# Interface mutations in a minibinder against a head-tail adaptor protein

The target is the head-tail adaptor protein from Bradyrhizobium.

Target sequence: MTSAGDLRHRLGFFRRPVVSDGHGNVEGAFPADPEFSCSADVKVRFGGETVLAARLQGQQTATITVRRSVATLAVTTDWRIQDERDGTIWNIRSGPVDPDDGRMWLEFLCQSGVAT

Starting binder sequence: QNPYESKEEEIIDLIYGIKYDKLNVKWFKEDLRTGAFKDKKLGKEAIAYTEKQIEQAKKRLKEVLQ

Modelled complex:
Amino acid sequence: MTSAGDLRHRLGFFRRPVVSDGHGNVEGAFPADPEFSCSADVKVRFGGETVLAARLQGQQTATITVRRSVATLAVTTDWRIQDERDGTIWNIRSGPVDPDDGRMWLEFLCQSGVAT
Amino acid sequence: QNPYESKEEEIIDLIYGIKYDKLNVKWFKEDLRTGAFKDKKLGKEAIAYTEKQIEQAKKRLKEVLQ
């Protein structure tokens, strides 16, 4: 269960732009600056053989939790997260999900260190 | 209905929640001012939504403290 005291990270949320190529919209490179930043909890997952194997390849899986807002509700798996303190880049694998149907929090399942 | 184990736990979470909501409003406003929040309508809505969350938390805090 996430509590408000756990929101100790500042994370930037980057939207992938849509760039026209004359045939339809195409996803572009991520911008240098985030769409917005907000406070978040980052719980790196441990345990399980699959999680351990990913860590040995330099990958980390985390549940990232933020306050629910119209900004965080707009985030999709096409977005990317960067921790503004340590520079860690998190790819979003799923979410947003309201973990308790409590309408207070949103969770994302995220992965870092993924090659290609 | 109440997910907290104690009155004291709820009070602490309300206080921290208000703290972080205020930080998020500050950051949303800065991002709008600098142009970093490119979807300006979304940014304005996020500020309003977050300010409403702060007011609701303040009201609940008052209720719990009496």

All structures and outcomes here are computed, so each statement about binding is a prediction from a modelled interface and not a measurement.

## The first helix and the connecting loop

The binder variant Tyr20Ile with Asp31Glu has lower predicted affinity than the starting sequence, which remains the working design. In the binder's first helix, Tyr20 lies against target Ala4, Leu7 and Ser39, and Asp31 hydrogen-bonds to the backbone of target Ser37. The variant cannot be placed reliably on the target. Isoleucine may cover too little surface, or the longer glutamate may misplace the hydrogen bond, but the trial does not separate the two.

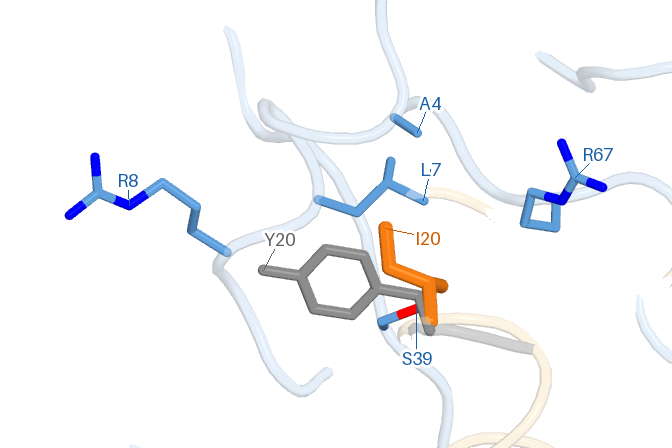
Tyr20Ile is overlaid on the earlier pose, with the old side chain gray, the new one orange, and target Ala4, Leu7, Arg8, Ser39 and Arg67 blue. In every panel, a dashed line is a polar contact in that particular model; the text follows the consensus of the predictions, so the two can differ.

If Phe37Tyr and Leu42Tyr were made, binding would probably be compromised. The binder's loop residue Phe37 rests on target Glu35 and Phe36, while its second-helix Leu42 meets target Val70 and Ala71. Both mutations add a hydroxyl, and the second adds bulk, which these largely nonpolar contacts may tolerate poorly. No dependable pose emerges, and the pair is dropped.

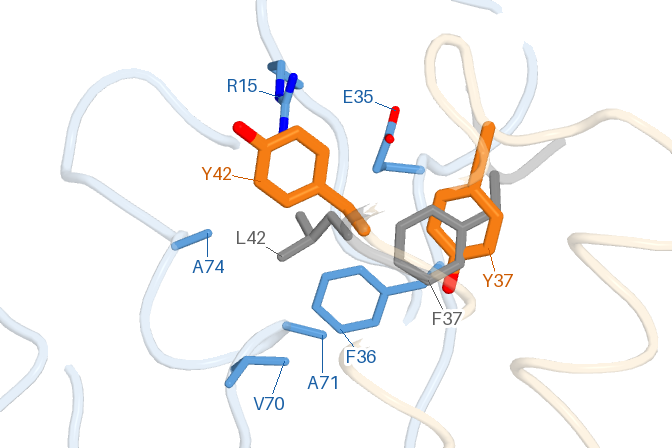
Phe37Tyr and Leu42Tyr are overlaid on the earlier pose near target Glu35, Phe36, Val70 and Ala71.

Once Lys38Gly is introduced, the predicted interaction weakens, and lysine stays. Binder Lys38 hydrogen-bonds to target Glu35 through its backbone. Glycine could in principle do the same, so the variant's uncertain placement may instead reflect a more flexible loop or the loss of positive charge near the glutamate.

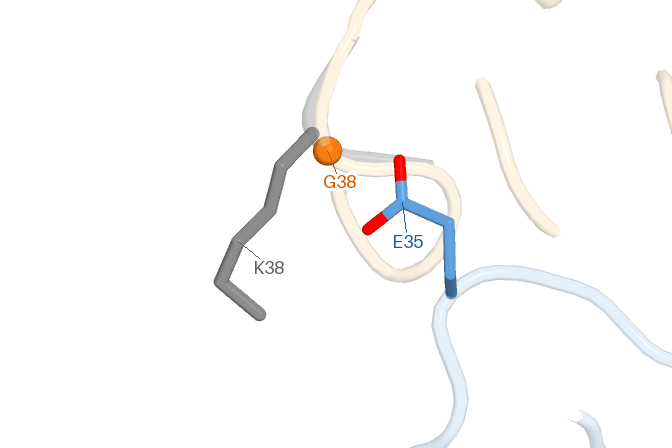
Lys38Gly is overlaid on the earlier pose beside target Glu35.

Variant Phe37Lys has far higher predicted affinity and becomes the working design. The lysine gives up the ring's packing on target Glu35 and Phe36 and finds no stable partner. The gains lie elsewhere: binder Asp21 packs against target Arg67, binder Glu30 forms a salt bridge with target Arg10, and binder Lys38 meets target Pro34. The benefit therefore seems indirect, perhaps arising from how the rest of the binder settles.

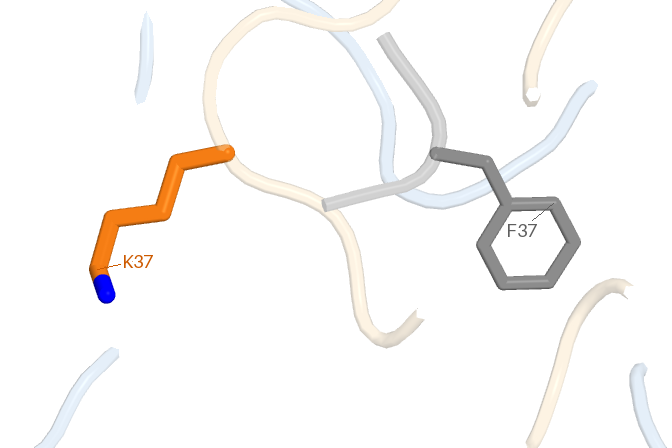
Phe37Lys is shown with the old binder laid onto the new pose.

## Packing and charge across the helices and loops

If Tyr16Trp and Asp21Val were made in the first helix, binding would probably be severely compromised. Binder Tyr16 covers target Ala4 and Gly5, and binder Asp21 forms a salt bridge with target Arg67. Valine cannot keep that charge pair, and tryptophan may be too bulky for its site. Either could explain the lack of a well-defined pose, and neither is kept.

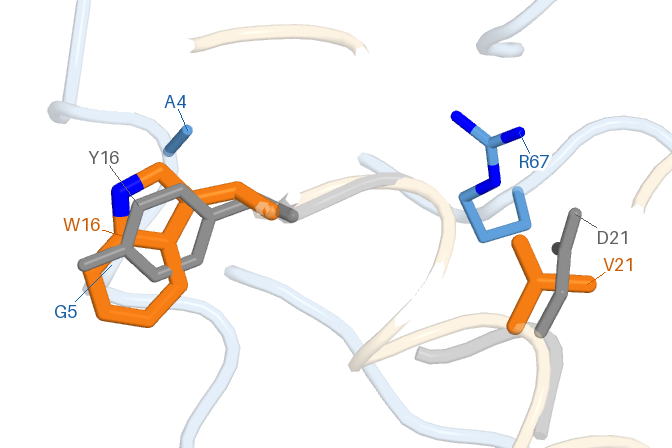
Tyr16Trp and Asp21Val are overlaid on the earlier pose near target Ala4, Gly5 and Arg67.

Once Leu42Lys is introduced, the modelled interaction weakens sharply, so leucine is retained. In the working design, Leu42 sits against target Val70, Ala71 and Ala74, whereas the lysine variant has no convincing placement. These small nonpolar side chains offer nothing to compensate a charge drawn out of water, which probably accounts for the loss.

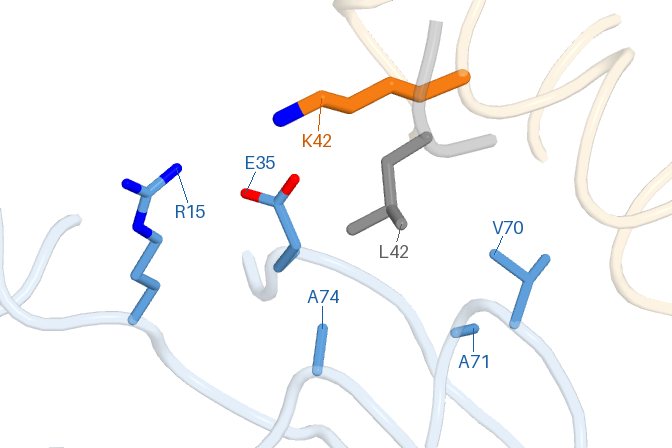
Leu42Lys is shown with target Arg15, Glu35, Val70, Ala71 and Ala74.

Variant Glu5Lys with Phe28Trp has higher predicted affinity, and both mutations enter the working design. In the binder's first helix, Phe28 touches target Phe36, whereas Trp28 hydrogen-bonds to the backbone of target Ser37 and lies against Ser69. Its indole supplies a donor that phenylalanine lacks. Binder Asp13 also gains contact with target Met104, although binder Asn24, Glu30 and Asp31 lose polar links to target Ser39, Arg10 and Ser37, respectively. Binder position 5, in a loop, has no persistent target contact before or after. Trp28 is thus the likelier contributor, though it is not tested alone.

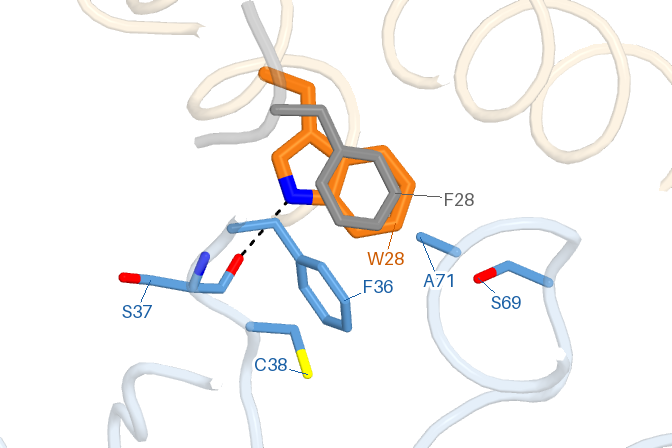
Phe28Trp is shown with target Phe36, Ser37, Cys38, Ser69 and Ala71.

If Leu14Trp and Asp39His were made, binding would be expected to suffer greatly. The binder's first-helix Leu14 only grazes target Met104. Its loop residue Asp39 makes a backbone hydrogen bond to target Glu35, which brings two negative charges close. Histidine should relieve that repulsion, yet the variant cannot be positioned with confidence and is discarded. The contacts do not explain so large a loss.

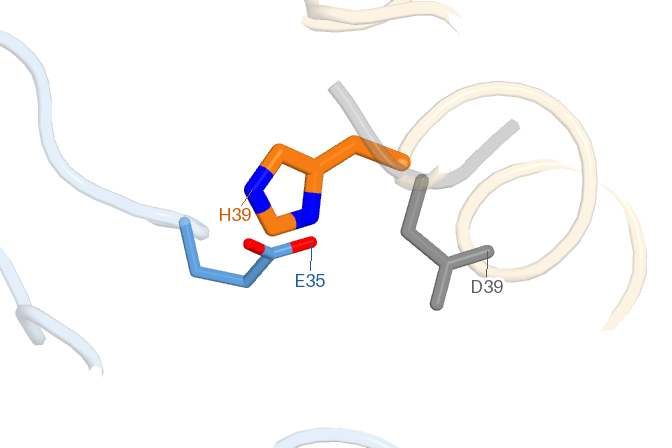
Asp39His is overlaid on the earlier pose beside target Glu35.

## The contact face of the first helix

Once Tyr16Glu and Asn24Asp are introduced, the predicted interaction weakens greatly. Binder Tyr16 touches target Gly5, while binder Asn24 rests on target Cys38 and hydrogen-bonds to the backbone of Ser39. Aspartate lacks the amide's hydrogen-bond donor, and glutamate replaces a ring with a charge that prefers water. Either may contribute to the unresolved pose, and the working design is unchanged.

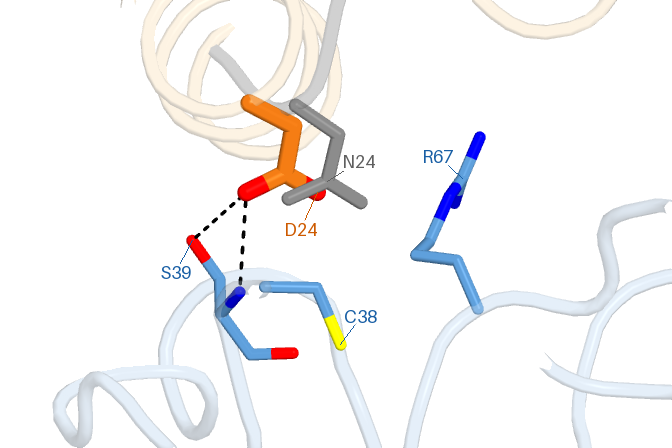
Asn24Asp is shown with target Cys38, Ser39 and Arg67.

Variant Tyr20Lys has far lower predicted affinity and is set aside. Binder Tyr20 spans target Leu7, Ser39 and Arg67, and no reliable complex is modelled with lysine. The loss of a broad aromatic surface is a plausible cause, consistent with the earlier trial containing Tyr20Ile. Repulsion from target Arg67 may add to it.

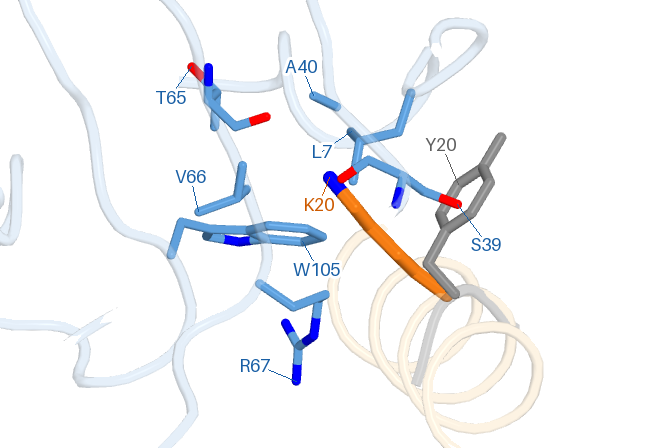
Tyr20Lys is overlaid on the earlier pose near target Leu7, Ser39, Arg67 and Trp105.

If Asp21Arg were made, binding would probably be much poorer, so aspartate remains. Binder Asp21 both lies against target Arg67 and pairs with its charge. Arginine would turn that attraction into repulsion, and the variant's pose is uncertain. Together with the trial containing Asp21Val, this suggests that the salt bridge matters.

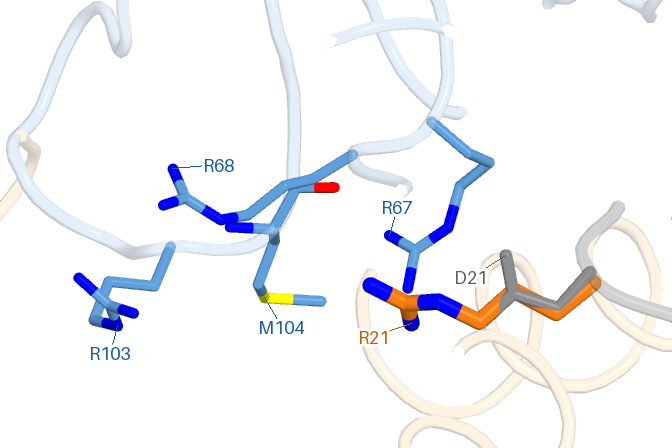
Asp21Arg is overlaid on the earlier pose near target Arg67, Arg68, Arg103 and Met104.

Once Trp27Asp is introduced, the computed interaction weakens severely, and the mutation is dropped. Binder Trp27 stretches across target Arg10, Cys38 and Ser39. Aspartate might seem a natural partner for the arginine, but it yields no trustworthy pose. A possible charge pair apparently cannot replace the indole's wide packing surface.

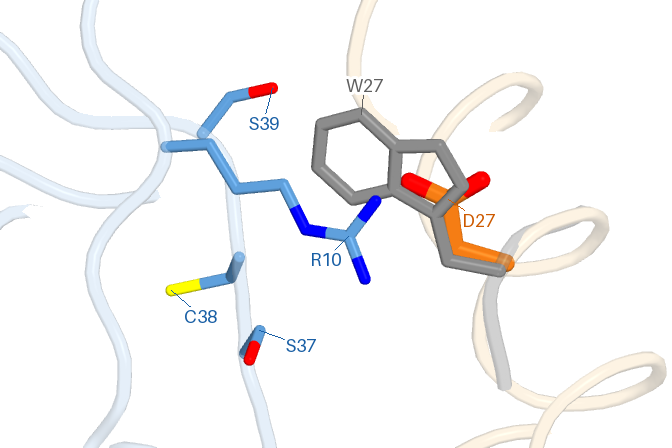
Trp27Asp is overlaid on the earlier pose near target Arg10, Ser37, Cys38 and Ser39.

## The surface around target Ser69 and Phe36

Variant Trp28Tyr with Tyr49Val has far lower predicted affinity and is not carried forward. Binder Trp28 bonds to the backbone of target Ser37 and touches Ser69. In the binder's second helix, Tyr49 hydrogen-bonds to target Arg68 and covers Ser69 and Val70. Tyrosine places its donor differently from tryptophan, and valine has neither a ring nor a hydroxyl, so either mutation could underlie the poorly defined pose.

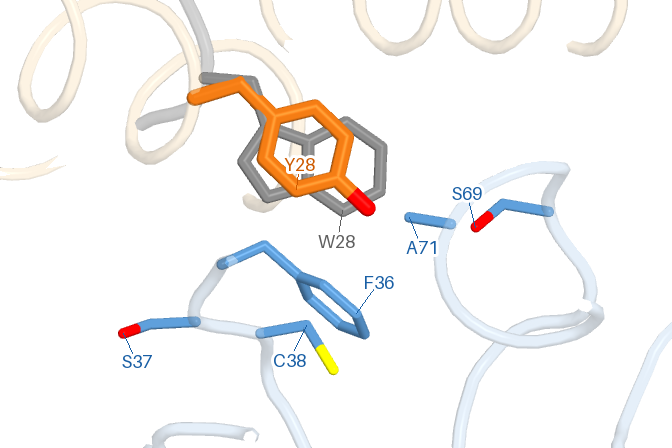
Trp28Tyr is shown with target Phe36, Ser37, Cys38, Ser69 and Ala71.

If Tyr49Glu were made, binding would probably be badly compromised, and tyrosine is kept. Glutamate still touches target Ser69 and Val70, but hydrogen-bonds to the Val70 backbone in place of Arg68. Binder Trp28 also loses its contact with target Ser69. The tyrosine ring may therefore support neighbouring packing, while a charged group is probably costly to shield from water here.

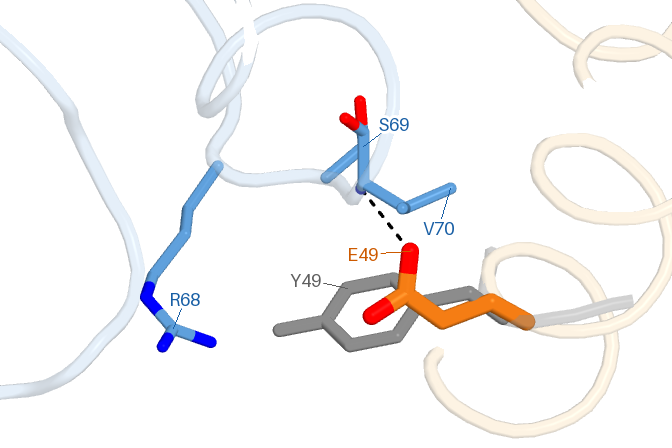
Tyr49Glu is shown with target Arg68, Ser69 and Val70.

Once Lys37Phe is introduced, the predicted interaction strengthens, and this reversion joins the working design. Binder Lys37 only brushes target Glu35 and Phe36, whereas the restored ring packs against Phe36. Binder Trp28 gains contact with target Cys38, binder Lys38 meets target Pro34, and binder Asp31 forms a salt bridge with target Arg10. Binder Tyr16 and Asn24 lose their packing on target Gly5 and Cys38, respectively, and the charge of binder Asp39 no longer lies close to target Glu35.

The opposite mutation is favored in the starting sequence, so the preference at binder position 37 depends on context. One possible reason is that binder Phe28 already touches target Phe36, whereas Trp28 engages other residues and leaves that ring available to the loop.

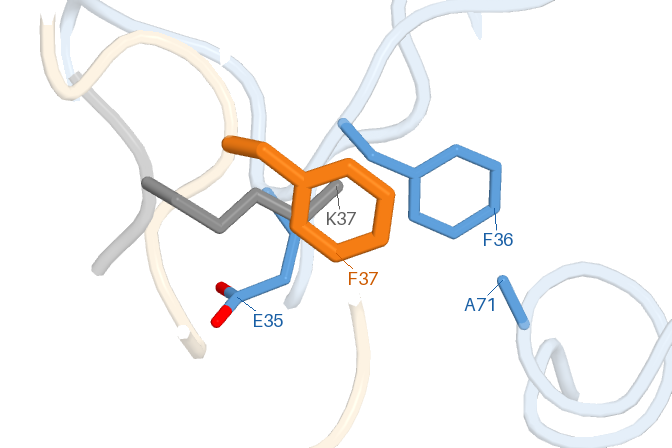
Lys37Phe is shown with target Glu35, Phe36 and Ala71.

Variant Trp28Ile with Phe37Met has far lower predicted affinity and is rejected. Isoleucine keeps none of the indole's contacts with target Ser37, Cys38 and Ser69, and methionine only skims target Glu35 and Phe36. The binder shifts, its Gly17 loses a backbone hydrogen bond to target Arg67, and its Lys38 lets go of target Asp33. The two rings may help seat the whole binder, although their separate shares are unresolved.

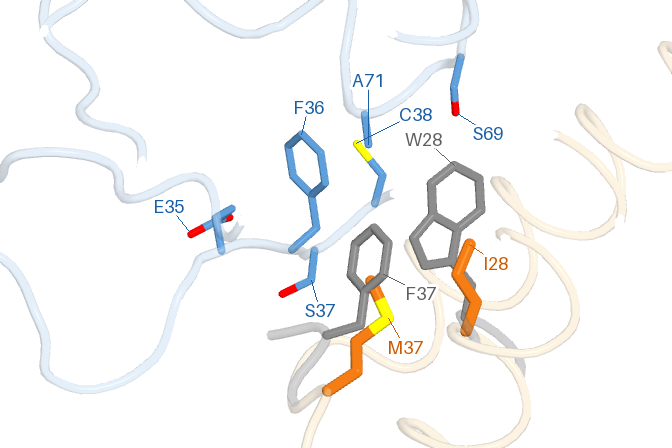
Trp28Ile and Phe37Met are shown with target Glu35, Phe36, Ser37, Cys38 and Ser69.

## The whole interface

The best design carries Glu5Lys and Phe28Trp, with Phe37 restored. Its modelled interface is confident, and it is predicted to bind far better than the starting design.

Final binder sequence: QNPYKSKEEEIIDLIYGIKYDKLNVKWWKEDLRTGAFKDKKLGKEAIAYTEKQIEQAKKRLKEVLQ

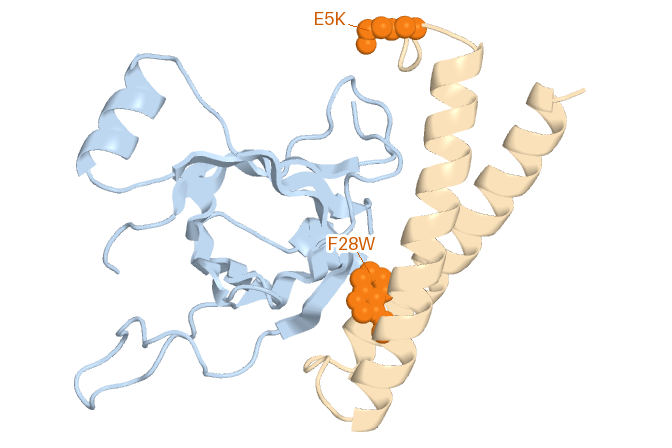
The final complex has the target in pale blue and the binder in pale orange, with Glu5Lys and Phe28Trp as orange spheres.

The predictions favor a first helix that combines broad aromatic side chains with well-placed polar groups. Binder Tyr20 covers target Leu7 and Arg67, Trp27 spans target Arg10, Cys38 and Ser39, and Trp28 adds packing and a hydrogen bond to the backbone of target Ser37. The acidic binder residues Asp21 and Asp31 pair with target Arg67 and Arg10, while the neutral amide of binder Asn24 meets the backbone of target Ser39.

Beyond that helix, the predictions favor binder Phe37 against target Phe36 once Lys5 and Trp28 are present, and binder Lys38 along target Asp33 to Glu35. In the second helix they favor nonpolar Leu42 on target Val70 and Ala71, and Tyr49 across target Arg68 to Val70. They disfavor charged replacements at binder positions 20, 27, 42 and 49, charge reversal at 21, glycine at 38, and removing the rings at 28 and 37 together.